Scientist: The target is the DNA-binding response regulator MtrA: MQPKILVVDDDPAINEMLTIVLEAEGFDTSSVQDGAEAVEAFHTYDPDLVLLDLMLPGVNGIDICREIRRTSAVPIVMLTAKTDTVDVVLGLESGADDYITKPFKPKELIARIRARLRRVDDEPAEVLKIGDLTIDVPQHMVSRGDEEIALTPLEFDLLLEMARKPNQVHTRDELLETVWGYRNASDTRLVNVHVQRLRSKIELDPEHPEIILTVRGLGYKTGKPGV

The starting nanobody, numbered sequentially like the target, is: QVKLEESGGGSVQAGGSLRLSCAASGHTLFIQSMGWFRQVPGKEREGVARIYTYGGRTWYADSVRDRFTISQDNAKNTVYLQMNSLKLEDTAIYYCTLARGSGDDDDDFIEVWGQGTQVTVSS

In silico complex, binder last:
Amino acid sequence: MQPKILVVDDDPAINEMLTIVLEAEGFDTSSVQDGAEAVEAFHTYDPDLVLLDLMLPGVNGIDICREIRRTSAVPIVMLTAKTDTVDVVLGLESGADDYITKPFKPKELIARIRARLRRVDDEPAEVLKIGDLTIDVPQHMVSRGDEEIALTPLEFDLLLEMARKPNQVHTRDELLETVWGYRNASDTRLVNVHVQRLRSKIELDPEHPEIILTVRGLGYKTGKPGV
Amino acid sequence: QVKLEESGGGSVQAGGSLRLSCAASGHTLFIQSMGWFRQVPGKEREGVARIYTYGGRTWYADSVRDRFTISQDNAKNTVYLQMNSLKLEDTAIYYCTLARGSGDDDDDFIEVWGQGTQVTVSS
């Protein structure tokens, strides 16, 4: 079974190149040039990952990202020529998992895609407790008592990485490597925005977090279980 | 740099409904939450409702739970407060608030307040 990649980009040359590269790597591919058709194509194709250009004519790529995320936790990787804080942060706040700058290297593109398409069956059998949360690693589930808390796969991986080493400081560069799969220095805004997203979902009061704690100037850690 | 514009206040009979709106403009990145406080003259401000930007989680004061509903638009720049089954005790100046971060790895939040809109409930 081939993983399915939806490509949303108005540039026909980019779409053709991505289709060739992705199919050579064993992915099924569908592409959309008209951003107005992207959400319908997403529901029809039912992809395992979306590559989404933010700079589409006539349609805001951020709005496409928001609409897809409203009903789906499928990984969204932005394609952008811009690294400006406004565009990147807004895309991440709107639900994107990662981004790739144009022009991109095919090997890096494939590595980003494979990092997001991890298989649950490879996870060790493990149940963790952190704060008042229970993390069921084989089921990829987080709960507070009987209430399940829905996380995207990347939000889950971020929480799990810190929960496995509680009360230990995780630098943003370490989290980029272990959670996002970057081997070189990359954009720490990926971490900061995802911590904000995660806190909004798991903290009783995200403005006074008790589970994911900031260590100013260093990074983040999880608090102790049960307190 | 962030401005809050409230609308929808006014007078209504007890048991009635009002809908408040608050639009954020300017530097709107890193918004953690938006919400409402209210103040009766001579008393301290009290929280009414809050919505968190990602995930859509909400908080309500016990006095308004089940009567008031907070929601956001898709862009997360506008927050609404639907106020149903209004009581005389709901008469107050209602302030829109938001909390925004710096985008760095600190937990410092800047709290921004609107100018307030009067809600008056009469018998």
């Amino acid at each position: 079974m081939q993983p399915k990649i939806l490509v949303v980009d108005d540039d026909p040359a980019i779409n053709e190149m991505l289709t060739i590269v992705l199919e050579a790597e064993g992915f099924d591919t569908s592409s959309v040039q008209d951003g107005a058709e992207a959400v319908e194509a997403f529901h029809t194709y039912d992809p395992d990952l979306v590559l989404l250009d933010l700079m589409l004519p006539g349609v805001n790529g951020i709005d496409i990202c928001r609409e897809i995320r409203r009903t789906s936790a499928v990984p969204i990787v932005m394609l952008t020529a811009k690294t400006d804080t406004v565009d990147v942060v807004l895309g991440l706040e709107s639900g994107a998992d990662d981004y790739i700058t144009k022009p991109f290297k095919p090997k890096e593109l494939i590595a980003r895609i494979r990092a997001r398409l991890r298989r649950v069956d490879d996870e060790p059998a493990e149940v963790l407790k952190i704060g008042d949360l229970t993390i069921d690693v084989p089921q990829h589930m987080v709960s507070r008592g009987d209430e399940e808390i829905a996380l995207t796969p990347l939000e889950f991986d971020l929480l799990l990485e810190m929960a496995r080493k509680p009360n230990q400081v995780h630098t943003r560069d370490e989290l980029l490597e272990t959670v996002w799969g970057y081997r070189n220095a990359s954009d720490t805004r990926l971490v900061n925005v995802h911590v904000q997203r995660l806190r909004s979902k798991i903290e009783l009061d995200p403005e006074h977090p008790e589970i994911i704690l900031t260590v100013r100037g260093l990074g983040y850690k999880t608090g102790k279980p049960g307190v | 740099q962030v401005k809050l514009e409230e609308s929808g206040g006014g007078s209504v009979q007890a048991g009635g409904s009002l809908r408040l709106s608050c639009a954020a403009s300017g530097h709107t990145l890193f918004i953690q939450s938006m919400g409402w406080f209210r103040q009766v003259p001579g008393k301290e401000r009290e929280g009414v409702a809050r919505i968190y930007t990602y995930g859509g989680r909400t908080w309500y004061a016990d006095s308004v739970r089940d009567r008031f509903t907070i929601s956001q638009d898709n862009a997360k720049n506008t927050v609404y407060l639907q106020m149903n089954s209004l009581k005389l005790e709901d008469t107050a100046i209602y302030y829109c608030t938001l909390a925004r971060g710096s985008g760095d790895d600190d937990d410092d939040f800047i709290e921004v307040w609107g100018q307030g809109t009067q809600v008056t409930v009469s018998s």

How does it sit?

Colleague: All structures and binding effects here come from computation rather than measurement. CDR1 reaches from the target's hydrophobic Val86, Val89 and Leu90 to its Gln196 and Glu207. CDR2 lies along target helix residues Arg197 and Ser200 and the following loop. Aspartates in CDR3 pair with the target's Arg172, Arg199 and Arg216.

Scientist: The first step changes Gln32 to Leu in CDR1 and Phe109 to Leu in CDR3. Both old residues touch target Glu207, and Gln32 also meets Pro206.

Colleague: The pair is predicted to improve binding and becomes the working design. Leu32 lies against the target's Gln196 and Glu207, while Leu109 keeps the Glu207 contact. Leucine may suit the nonpolar stems of these side chains, but this step cannot divide the credit.

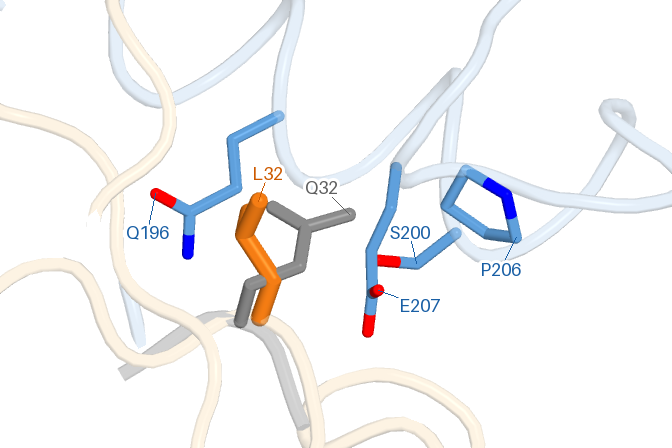
Gln32 to Leu near target Gln196, Pro206 and Glu207, with the old side chain gray, the new one orange and target residues blue. Only one of the repeated predictions is pictured each time, with dashes for its possible hydrogen bonds; a bond that most other predictions lack is treated as absent in the text.

Scientist: What about Tyr52 to Gln in CDR2? The tyrosine rests on target Pro206.

Colleague: Predicted binding is reduced, so Tyr52 stays. The variant cannot be placed reliably, but aromatic rings stack well on proline, and glutamine probably offers a poorer surface.

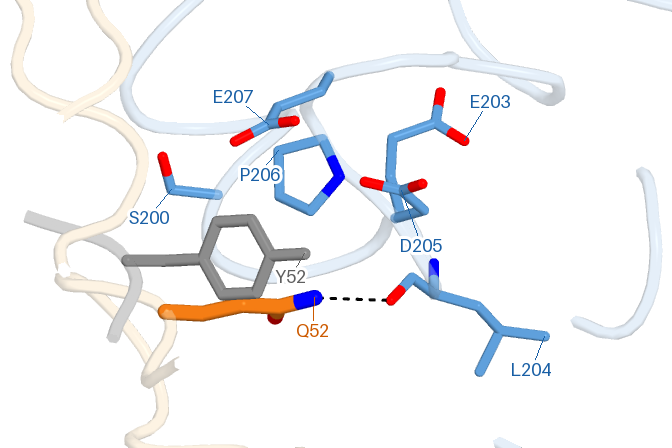
Tyr52 to Gln beside target Asp205, Pro206 and Glu207.

Scientist: CDR1's Leu29 sits against the target's Val86, Val89 and Leu90. How does Leu29 to Phe fare?

Colleague: It is predicted to impair binding and is dropped. Its pose is uncertain, so I can only suggest that a larger, rigid ring fits this hydrophobic patch less well.

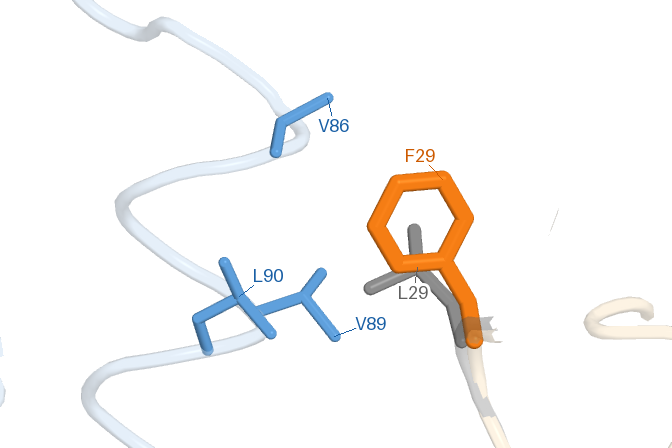
Leu29 to Phe by target Val86, Val89 and Leu90.

Scientist: And Leu32 to Asp, where the leucine contacts target Gln196 and Glu207?

Colleague: That is predicted to be severely damaging, and we keep leucine. No dependable pose emerges. Aspartate would remove nonpolar surface and put a negative charge near Glu207, both plausible costs.

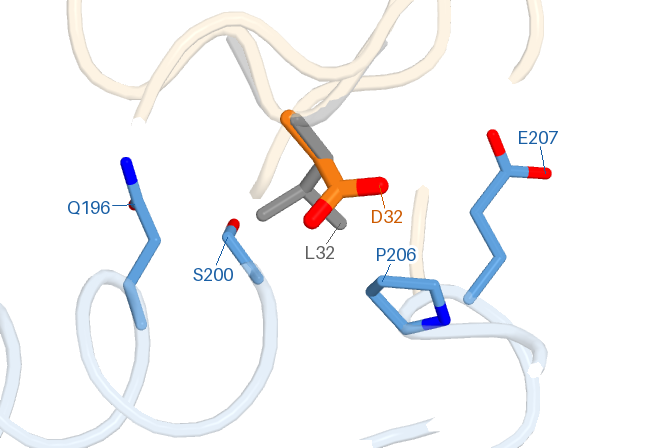
Leu32 to Asp, overlaid on the earlier design's pose, near target Gln196, Pro206 and Glu207.

Scientist: Take the same residue, with the same contacts, and change Leu32 to Gln.

Colleague: This reversion is predicted to diminish binding, so Leu32 remains. Glutamine only grazes the target's Gln196, Pro206 and Glu207. Since Leu109 is still present, the comparison isolates a benefit from Leu32, probably through closer nonpolar contact.

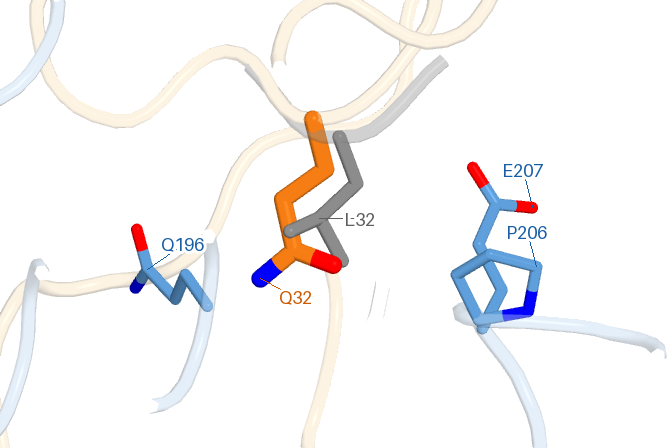
Leu32 to Gln alongside target Gln196, Pro206 and Glu207.

Scientist: Gly55 in CDR2 has no lasting contact with the target. What does Gly55 to Ser do?

Colleague: It is predicted to boost binding greatly and joins the working design. Ser55 hydrogen bonds with target Ser200, including its backbone, and nestles against Ser200 and Lys201. A small hydroxyl-bearing side chain seems to fill unused space beside this helix.

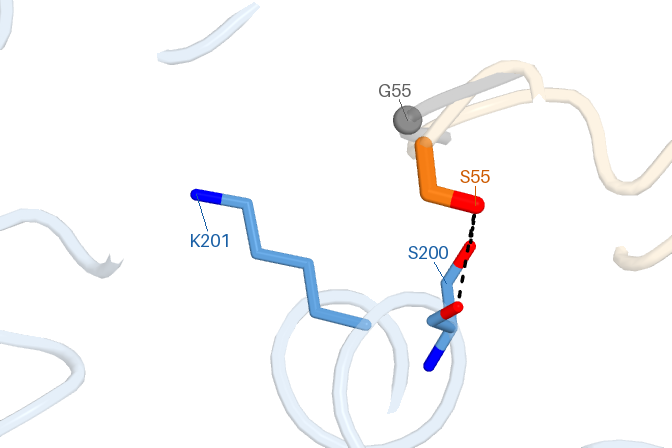
Gly55 to Ser next to target Ser200 and Lys201.

Scientist: In CDR3, Gly103 just brushes target Asn192. What happens with Gly103 to Lys?

Colleague: Predicted binding is reduced, and glycine stays. Lysine finds no stable partner, and the binder's Asp105 loses its backbone hydrogen bond to target Arg172. The loop may depend on glycine's flexibility.

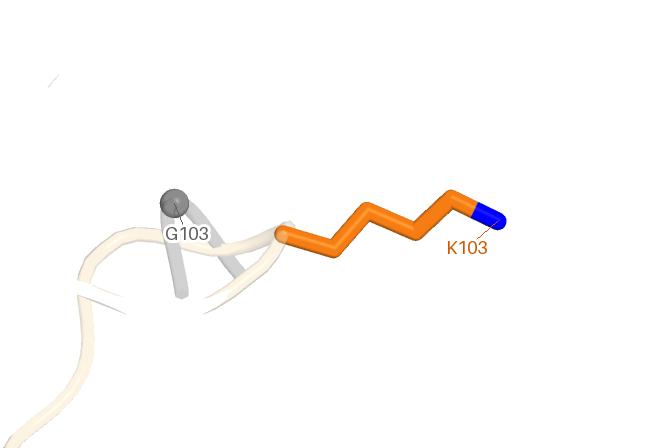
Gly103 to Lys, with the old binder overlaid on the new pose and no target residue near enough to draw.

Scientist: CDR2's Arg57 hydrogen bonds to the target backbone at Ser200, Glu203 and Leu204. Suppose we change Arg57 to Tyr.

Colleague: That is predicted to impair binding substantially, so we retain Arg57. The variant's placement is unresolved. Arginine can donate hydrogen bonds to several carbonyls at a helix end, which tyrosine presumably cannot reproduce.

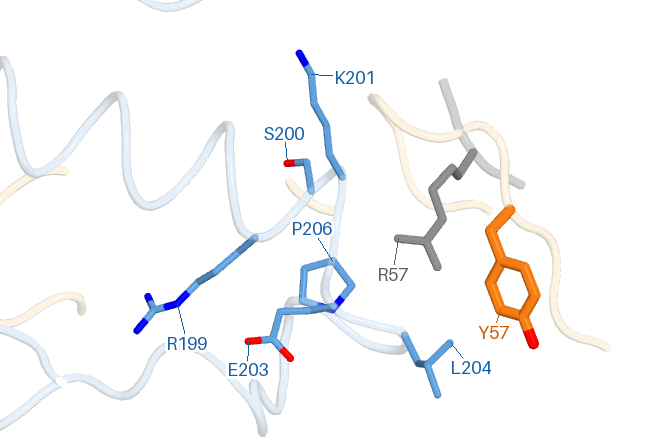
Arg57 to Tyr near target Ser200, Lys201, Glu203 and Leu204.

Scientist: This step combines Ser33 to Thr in CDR1 with Leu109 to Val. The serine hydrogen bonds to target Glu207, and the leucine leans on it.

Colleague: Together they are predicted to be highly damaging, and neither is kept. Both new residues still reach Glu207, but the binder's Arg50 loses its salt bridge there, and its Ile31 and Tyr54 lose hydrogen bonds to target Gln196 and Glu155. Branching near the backbone may disturb the fit, though neither change can be singled out.

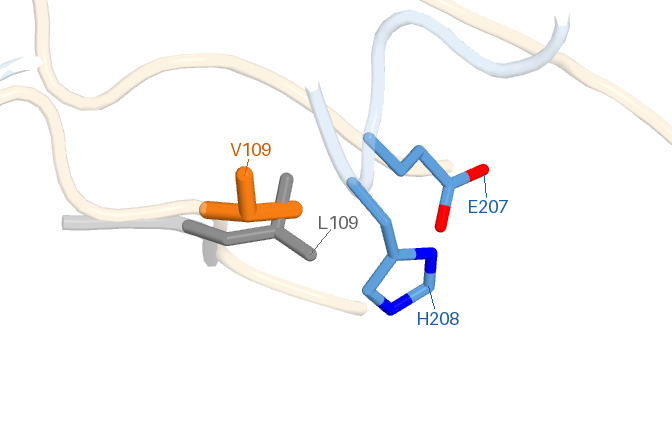
Leu109 to Val by target Glu207 and His208.

Scientist: Tyr52 now hydrogen bonds to target Asp205 as well as covering Pro206. How about Tyr52 to Asp?

Colleague: Predicted binding is sharply reduced, leaving Tyr52 in place. There is no trustworthy pose to inspect. Like glutamine, aspartate lacks the ring, and its charge probably adds repulsion from the target's Asp205 and Glu207.

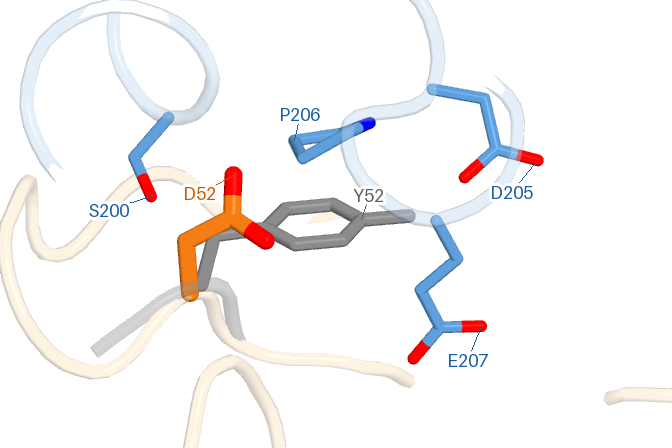
Tyr52 to Asp near target Asp205, Pro206 and Glu207.

Scientist: Consider Tyr54 to Leu with Ser55 to Val in CDR2. Tyr54 hydrogen bonds to target Glu155 and Arg197 and lies along Arg197, Ser200 and Lys201. Ser55 bonds to Ser200 and touches Lys201.

Colleague: The combination is predicted to diminish binding and is set aside. Leu54 contacts the target's Gln196, Arg197 and Ser200, and Val55 contacts Ser200, but the hydrogen bonds at both positions vanish. Losing the hydroxyls is a likely cause, with each one's share unknown.

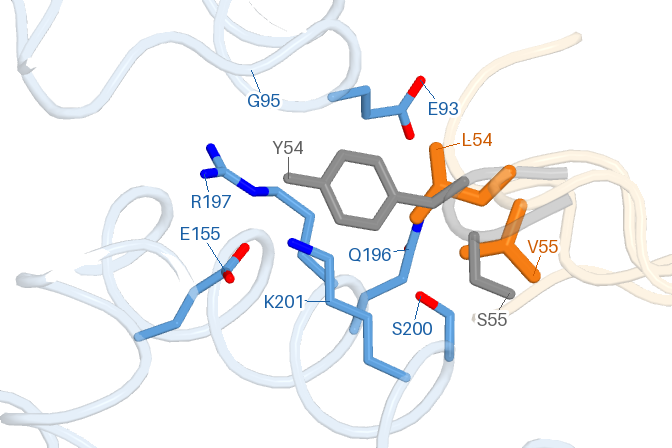
Tyr54 to Leu and Ser55 to Val among target Glu155, Gln196, Arg197, Ser200 and Lys201.

Scientist: What of Arg50 to Ser in CDR2? The arginine forms a salt bridge with target Glu207.

Colleague: It is predicted to impair binding severely, so Arg50 stays. The modelled pose is unreliable, but a short, neutral serine could hardly replace that charge pairing.

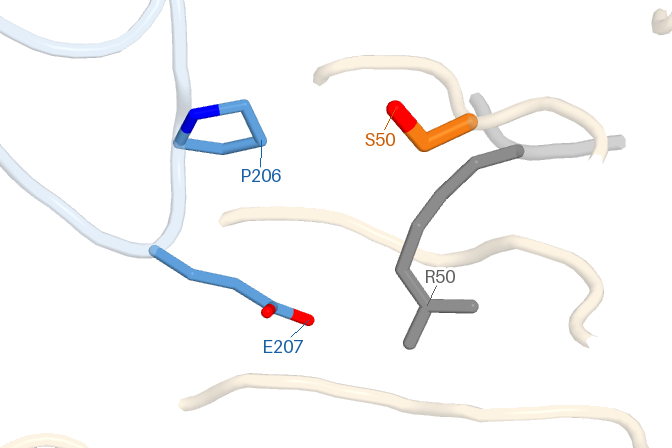
Arg50 to Ser near target Pro206 and Glu207.

Scientist: CDR3's Glu111 sits close to target Glu207, which carries the same charge. What follows from Glu111 to Lys?

Colleague: The change is predicted to be advantageous and enters the working design. Lys111 forms a salt bridge with Glu207, apparently turning repulsion into attraction. That seems to outweigh the binder's Ser55 losing some hydrogen bonding to target Ser200.

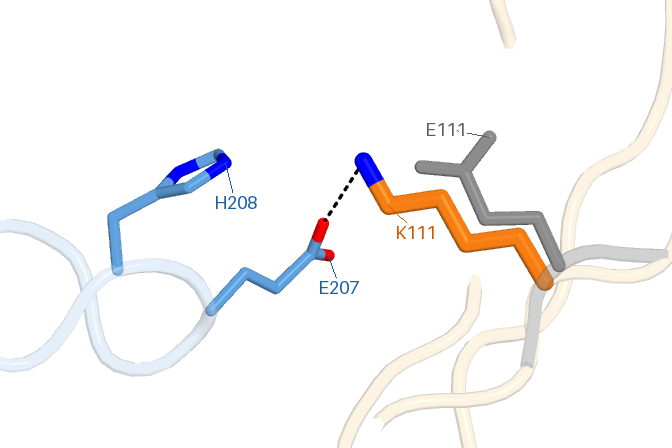
Glu111 to Lys beside target Glu207 and His208.

Scientist: And Gly103 to Ser with Leu109 to Ile? The glycine skims target Asn192, and the leucine rests against Glu207.

Colleague: Predicted binding is reduced, so both are discarded. Ser103 makes a backbone hydrogen bond to Asn192, while Ile109 scarcely reaches Glu207 and the binder's Arg50 loses close packing there. Poorer fit around Glu207 or a stiffer loop could be responsible, but the contacts do not settle it.

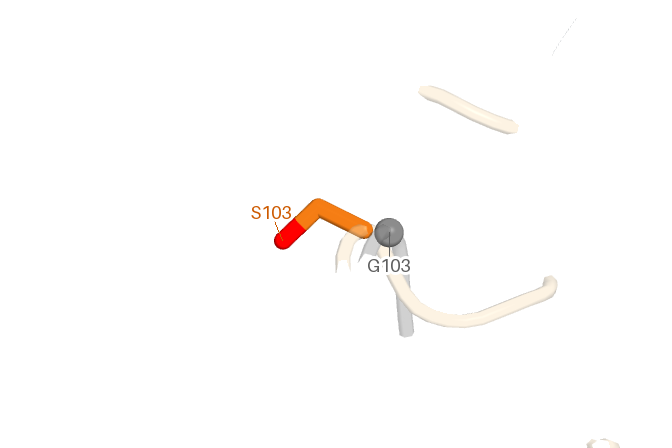
Gly103 to Ser, with no target residue close enough to show.

Scientist: Which design is best overall?

Colleague: The one carrying Gln32 to Leu, Gly55 to Ser, Phe109 to Leu and Glu111 to Lys. Its predicted binding is greatly improved over the start, with a confidently modelled interface: QVKLEESGGGSVQAGGSLRLSCAASGHTLFILSMGWFRQVPGKEREGVARIYTYSGRTWYADSVRDRFTISQDNAKNTVYLQMNSLKLEDTAIYYCTLARGSGDDDDDLIKVWGQGTQVTVSS

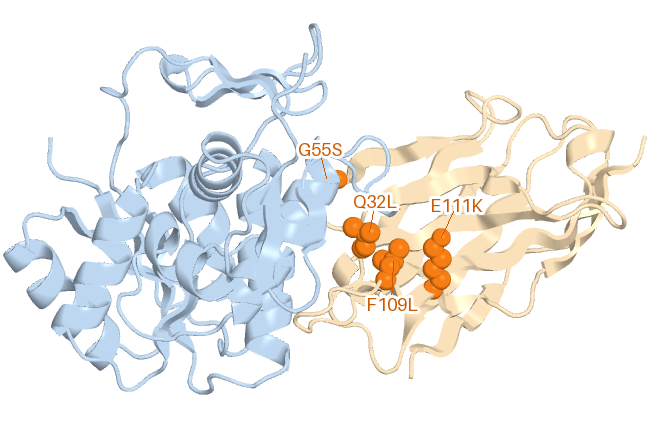
The final complex, with the target pale blue, the binder pale orange and side chains that differ from the start as orange spheres.

Scientist: So what does this target want from a binder?

Colleague: Around the target's Pro206 and Glu207, the predictions favor positive charge from Arg50 and Lys111, nonpolar contact from Leu32 and the ring of Tyr52. Near target Ser200, they favor a small hydroxyl at binder position 55 and Arg57's bonds to the backbone. Leucine is preferred to phenylalanine at binder position 29, and glycine to lysine at 103.

The binder's Ser33, Tyr54 and Leu109 are worth keeping, though they were changed only in pairs. Its Asp105 to Asp108 stretch pairs with target arginines but was never varied. Above all, the predictions argue against placing acidic residues near target Glu207, removing Arg50 or Arg57, or combining Thr33 with Val109.